Minibinder variants against molybdopterin synthase

The target was the molybdopterin synthase catalytic subunit from Alphaproteobacteria.

Target sequence: MADPFDVRLSCEPLDPIAEMARFSLPSSQGAEDGAIASFVGICRGGAHDGERLVALVLEIYRGMTLRSMEEIVATARERFAIGRACVVHRHGRILPGEPIVLVAVAAAHRRAAISAMDYIMDRLKSDAVFWKREETALGSRWIEPTDTDYSDKARW

Starting binder: GKEKLRIEGFFLILSRLMAAFKIWGRAEELIIEKKDQKIKKEADKLFAKFKEEVDELYDEFEADPSEETLQQILDKIKDFIEKLKKMIAILEAQ

Backbone model:
């Protein structure tokens, strides 16, 4: 039986369109869905230091990062009336324009789907264990989470 | 029980890794400022080895929690932090 809460890490490029097509297919667990909300995070072209970004490198702890993502989704299940979710986060070397993360949430009602998706994204930005490094023509630089990331989490 | 250890161990490890990451960030700042390519190479090698060892130990801990495995992980993090602090001291003296 497929797990209605699909949480994955991928070192390969994401295909959000294919993921959403699969997520939107009818299933026994999807018969109650009245809404699907989704978010795709995309790698931007500007580096933190003002240089042009050559690549974003996301390092993970394979087990710990996945566990932190699973805890985030488990908490979303407790907080919101949702029936299914898919969270796929890329790691490794990511180029500008490439998708970084897909979050999709299905629920009976719009507000629950949107709120849970937003909650999951806020938590991923602050609580998921990712070590971020930016590569530019000038070299590489490790990047810490921003104050905005922590403020966004605090809304919940 | 083992499930309690798994949960408490996860959060303890996470806390210690976050502390290590802050110290890593300080080392990176100094490496950039001082333009020390020898220490950069050593730091990158240290990071790669540390990450691999913690990944393997954590997988073992998650699958079968034990105080021994937890302590091995905490010791690796402590060793990593100590090596970073030595690098920082060298860089600050430049």

All structures and binding effects here were computed, not measured, and may be mistaken.

The first variant changed Ile13 and Leu17 to Trp on the binder's first helix, and Glu56 to Tyr on its second. Predicted binding was reduced. Ile13 had rested against the target's Met64, and Leu17 against its Tyr61 and Met64, while Glu56 had no lasting partner. The mutated binder could not be placed reliably. Perhaps the tryptophans crowded that surface, but no mutation could be blamed individually.

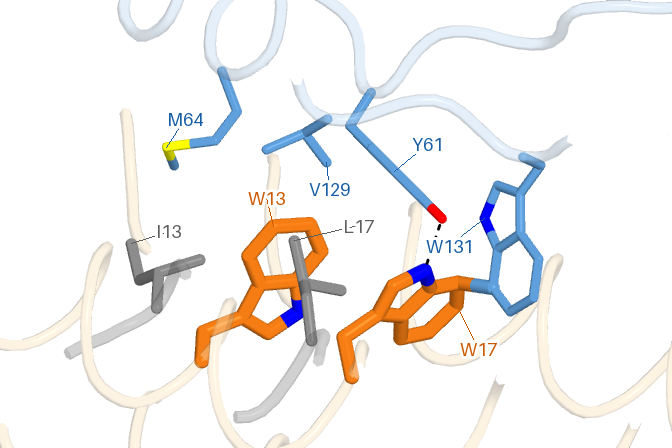
Leu17 to Trp and Ile13 to Trp near target Tyr61, Met64, Val129 and Trp131, with old side chains gray, new ones orange and target residues blue. Throughout, dashed lines are the polar contacts of just the one model drawn; the text counts only contacts that most of the models share.

Again from the starting binder, Glu28 went to Val, Lys51 to Trp and Asp55 to Asn. The modelled interface deteriorated. Glu28 had lain against target Trp142, while Lys51 and Asp55, on the second helix, had hydrogen bonded to the backbone of target Ile60 and Arg62, respectively. Disturbing those bonds may have mattered, though there was no dependable structure to show it.

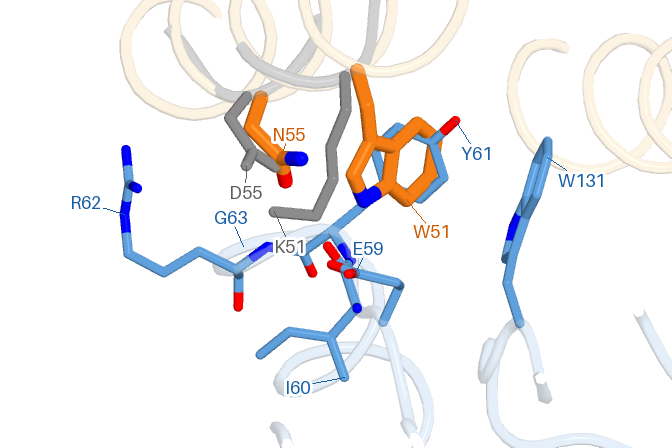
Lys51 to Trp and Asp55 to Asn, overlaid on the earlier pose near target Glu59, Ile60, Tyr61 and Arg62.

Changing Gly25 to Asp, in the binder's first helix, made the modelled interaction stronger, and this became the best design so far. Glycine had grazed target Glu144, and aspartate only grazed target Arg141. However, the binder shifted: its Glu28 formed a salt bridge with Arg141, and its Phe10 traded the target's Arg67 and Ser68 for Val129. The benefit was probably indirect, perhaps also reflecting a steadier helix without the flexible glycine.

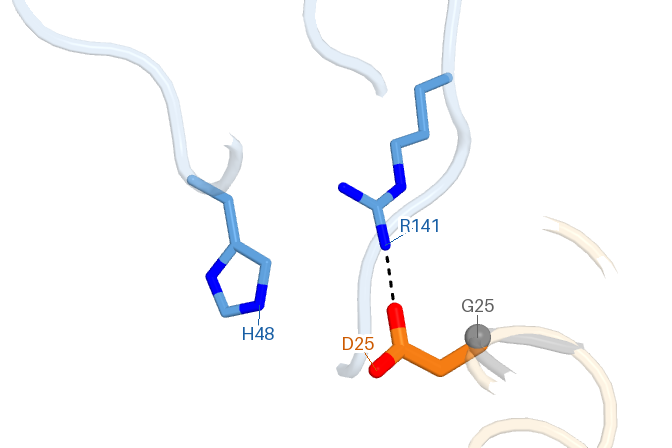
Gly25 to Asp in the new pose, with target His48 and Arg141.

On that background came Met18 to Ala, Asp55 to Met and Glu62 to Leu. Predicted binding was greatly reduced. The binder's Met18 had made only glancing contacts, but its Asp55 had hydrogen bonded to target Trp131, and its Glu62 had formed a salt bridge with target Arg67. No trustworthy arrangement emerged, plausibly because nonpolar replacements could not supply those polar links.

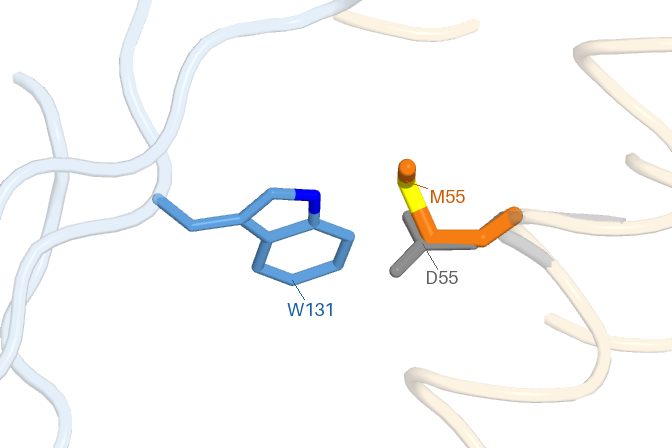
Asp55 to Met, overlaid on the earlier pose beside target Trp131.

Next, the binder's Lys51 became Arg, and the modelled interface deteriorated sharply. The lysine had paired with the target's Glu59 while lying against its Trp131 and Trp142. Arginine kept the charge, yet the binder's placement became uncertain. Its broader, flatter tip may have fitted poorly beside those rings.

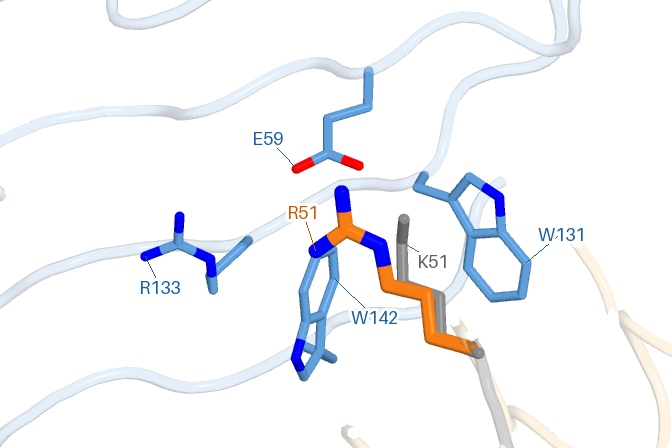
Lys51 to Arg, overlaid on the earlier pose among target Glu59, Trp131, Arg133 and Trp142.

Another variant combined Ile13 to Ala, Phe21 to Tyr and Phe47 to Lys. The modelled interaction got much stronger, and all three were carried forward. The binder shifted again, and Ala13 met target Met64, which the isoleucine had lost. Phe21 had contacted the target's Trp131 and its stretch from Trp142 to Pro145; tyrosine stayed with both tryptophans and added hydrogen bonds to target Glu59 and Tyr61. On the second helix, position 47 exchanged packing against target Trp142 for a salt bridge with Glu59. The new polar groups seemed to suit the acidic edge of this aromatic patch, although the credit could not be divided among the mutations.

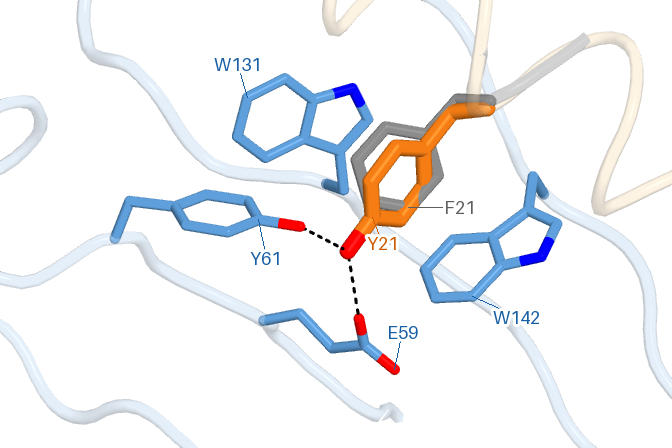
Phe21 to Tyr in the new pose, with target Glu59, Tyr61, Trp131 and Trp142.

When Glu62, late in the binder's second helix, was changed to Gly, predicted binding was severely reduced. Glycine could not maintain the salt bridge to target Arg67, and no reliable complex was obtained. It may also have loosened the helix, but the earlier variant carrying Leu here had fared badly too, consistent with a need for the charge pair.

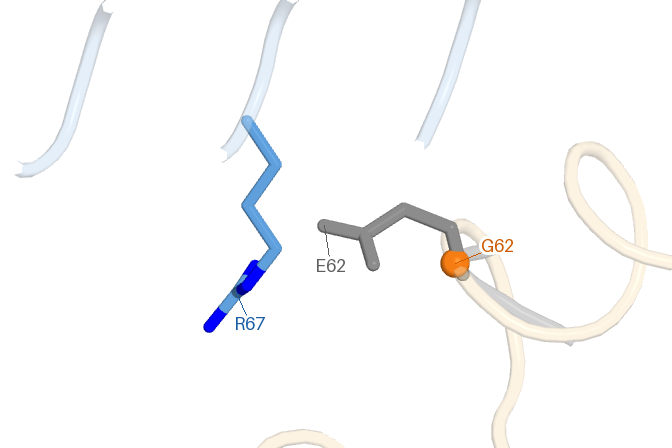
Glu62 to Gly, overlaid on the earlier pose opposite target Arg67.

With the binder's Glu28 changed to Asn, the modelled interaction got weaker. A hydrogen bond to target Trp142 gave way to simple packing, possibly because asparagine had less reach. Farther along the first helix, Glu3, Phe10 and Ala13 lost their respective contacts with target Arg67, Val129 and Met64.

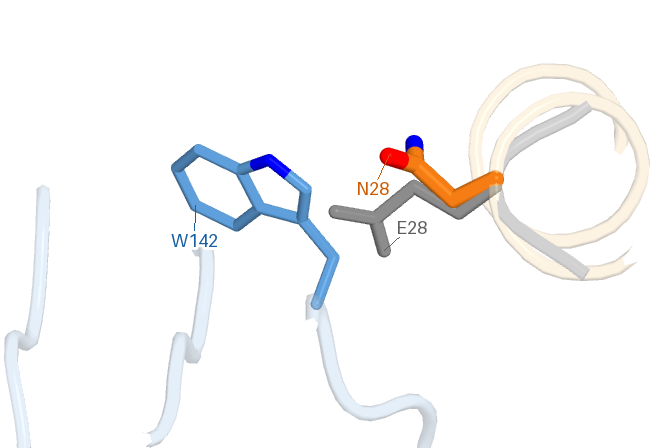
Glu28 to Asn in the new pose, beside target Trp142.

Ile7 to Lys, early in the binder's first helix, left predicted binding essentially unchanged. Either side chain only brushed target Arg67, suggesting a peripheral position. The mutation was not kept.

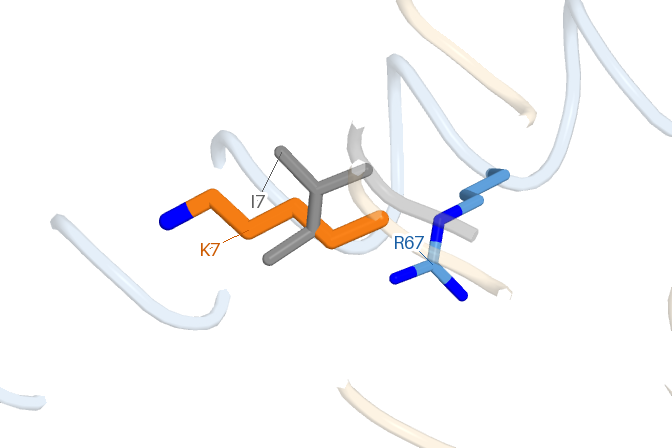
Ile7 to Lys near target Arg67.

Then the binder's Asp25 became Val. The modelled interface improved greatly, making this the best design so far. Aspartate had by now settled against target Trp142, and valine contacted both that ring and target Glu144. A compact nonpolar group probably suited the ring better and avoided putting one acid near another. Elsewhere, the binder's Phe10 and Phe11 reached target Glu71 and its Leu17 reached target Val129, although some contacts were lost, including the salt bridge from its Glu3 to target Arg67.

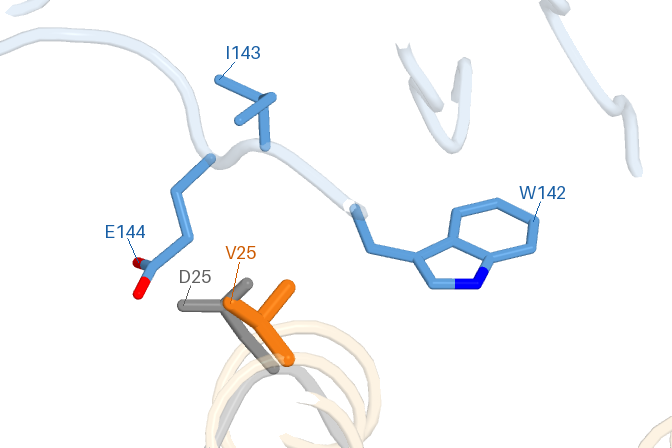
Asp25 to Val in the new pose, with target Trp142, Ile143 and Glu144.

With Val25 in place, Glu56 to Asp on the second helix made little difference to predicted binding. Glutamate had skimmed target Arg62, whereas aspartate formed a salt bridge with it. The binder's Asp55 and Asp59 already paired with that arginine, so another acid may have had little to add. Glu56 stayed.

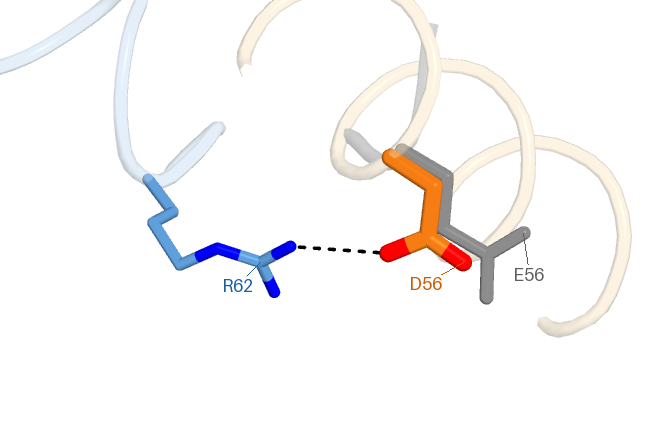
Glu56 to Asp beside target Arg62.

After the binder's Phe11 was cut back to Ala, the modelled interaction was about as strong as before. Its contact with target Glu71 disappeared, suggesting that a ring against this charged residue had contributed little. The mutation was not carried forward.

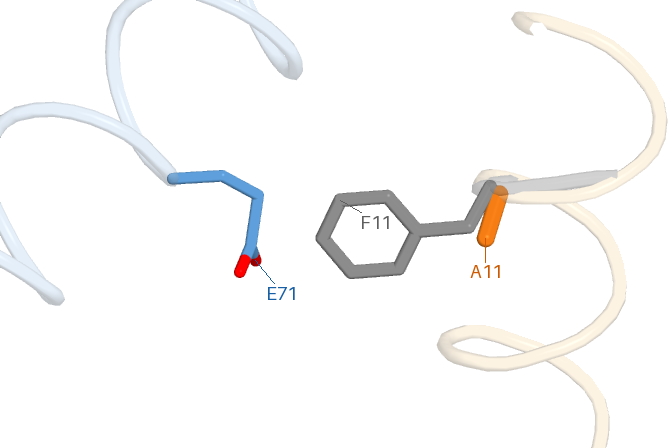
Phe11 to Ala beside target Glu71.

Predicted binding was also unchanged by Glu3 to Phe, near the binder's amino terminus. The glutamate now lay at the very edge of contact with target Arg67, and phenylalanine found no consistent partner. There seemed little to gain or lose here, and Glu3 remained.

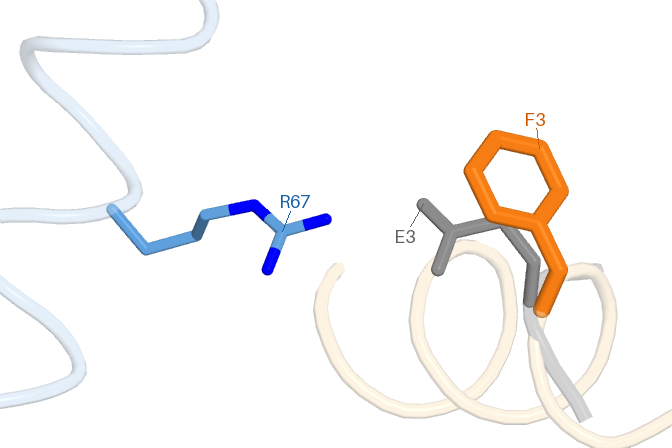
Glu3 to Phe, shown with target Arg67.

Ile32 to Asn, at the far end of the first helix, left the modelled interface about as good as it had been. Packing against target Arg141 was replaced by a hydrogen bond to the backbone of target Ser140. The trade was apparently even, and the isoleucine was retained.

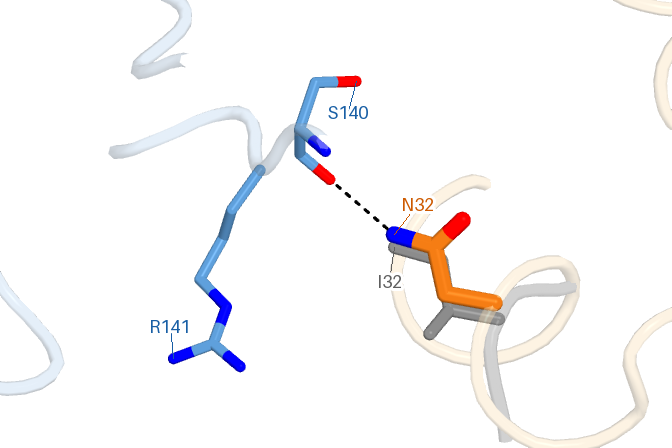
Ile32 to Asn, with target Ser140 and Arg141.

The binder's Val25 was then changed to Arg, and predicted binding was reduced. Arginine still lay against target Trp142 and even made a salt bridge with target Glu144. But the binder's Phe10 and Phe11 left target Glu71, its Leu17 left target Val129, and its Tyr21 returned to target Glu59 and Tyr61. Accommodating the long side chain seemingly cost more across the helix than the charge pair repaid.

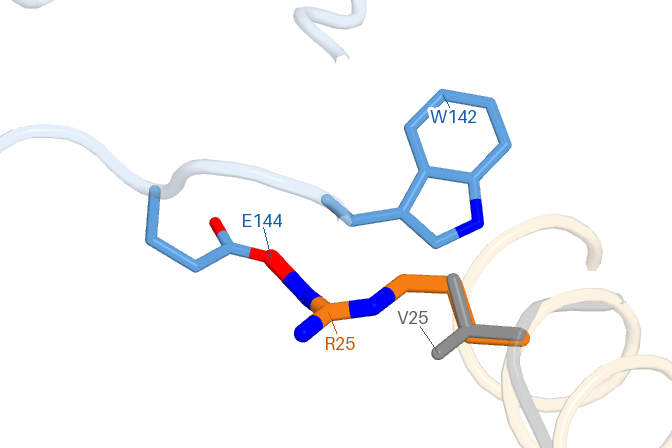
Val25 to Arg in the new pose, with target Trp142 and Glu144.

For Met18 to Gln, midway along the binder's first helix, the modelled interaction held roughly steady. Methionine had leaned on the target's Asp127 and Val129, while glutamine made only faint contact with its Ser126 and Asp127. That packing appeared dispensable, but the mutation brought no clear advantage and was set aside.

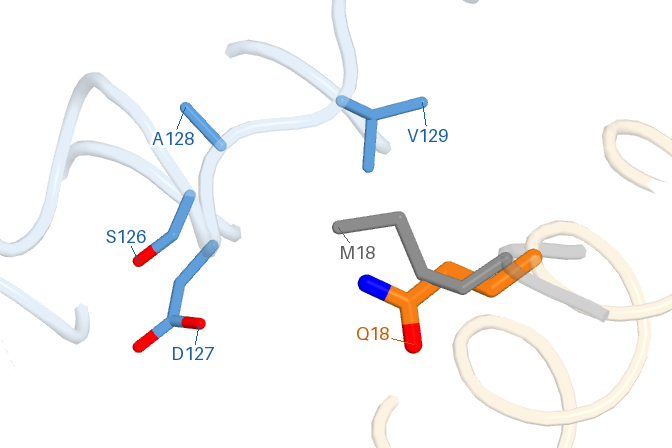
Met18 to Gln near target Ser126, Asp127, Ala128 and Val129.

Changing the binder's Val25 to Trp made the modelled interaction weaker. The large ring kept the target's Trp142 and Glu144 as neighbours and added Trp131. Meanwhile, the binder's Phe11, Ala13 and Leu17 lost contact with target Glu71, Met64 and Val129, respectively, and its Tyr21 again bonded to target Glu59 and Tyr61. As with arginine, extra bulk here appeared to unseat other parts of the helix.

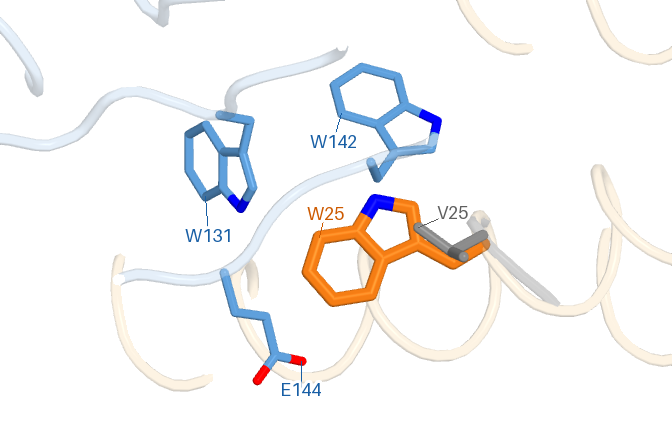
Val25 to Trp in the new pose, with target Trp131, Trp142 and Glu144.

Ser15 to Glu, in the binder's first helix, left predicted binding much the same and was not adopted. Neither residue consistently reached the target, which probably explained why the added charge was tolerated.

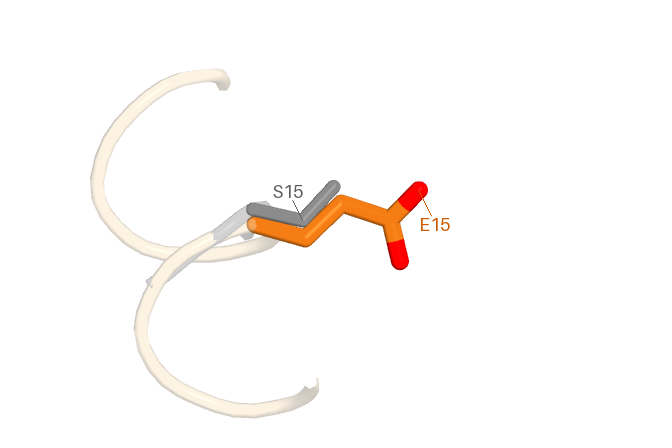
Ser15 to Glu, with no target residue near enough to be drawn.

The best design overall was therefore the one carrying Ile13 to Ala, Phe21 to Tyr, Phe47 to Lys and, by way of Asp, Gly25 to Val. Its predicted binding was greatly improved over the start, and its interface was modelled with confidence.

Final binder: GKEKLRIEGFFLALSRLMAAYKIWVRAEELIIEKKDQKIKKEADKLKAKFKEEVDELYDEFEADPSEETLQQILDKIKDFIEKLKKMIAILEAQ

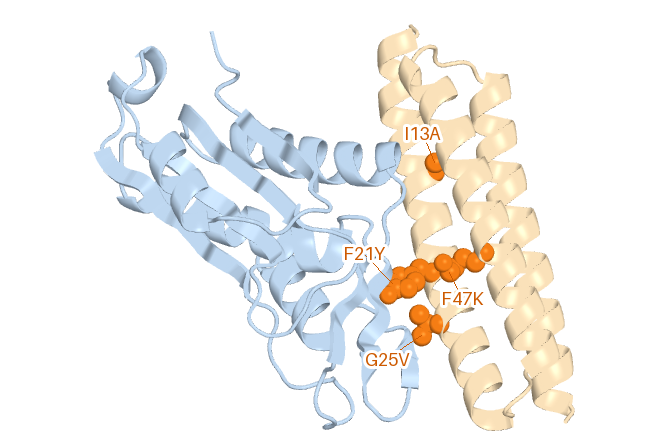
The whole final complex, with the target pale blue, the binder pale orange and the side chains that differ from the start as orange spheres.

Taken together, the predictions favored a largely nonpolar first helix, with Phe10, Ala13, Leu14 and Leu17 covering the target around Met64 and Val129, and Tyr21, Trp24 and Val25 meeting its Trp131 and Trp142. Position 25 did best with compact, nonpolar valine, alongside which Tyr21 hydrogen bonded to the backbone of target Lys132 and Ile143. On the second helix, Phe50 and Val54 covered target Tyr61, and the predictions favored matched polar partners around them: Lys47 for target Glu59, Lys51 for the backbone of target Ile60, Asp55 and Asp59 for target Arg62, and Glu62 for target Arg67.

The predictions disfavored long or bulky residues at binder position 25, Asn at 28, loss of the acid at 62 and, in the earlier pose where it was tried, Arg at 51. Tryptophans at 13 and 17 were suspect, though tested only in combination. Binder positions 3, 7, 11, 15, 18, 32 and 56 tolerated the single mutations tried, and a new local contact was no guarantee of a better modelled interface.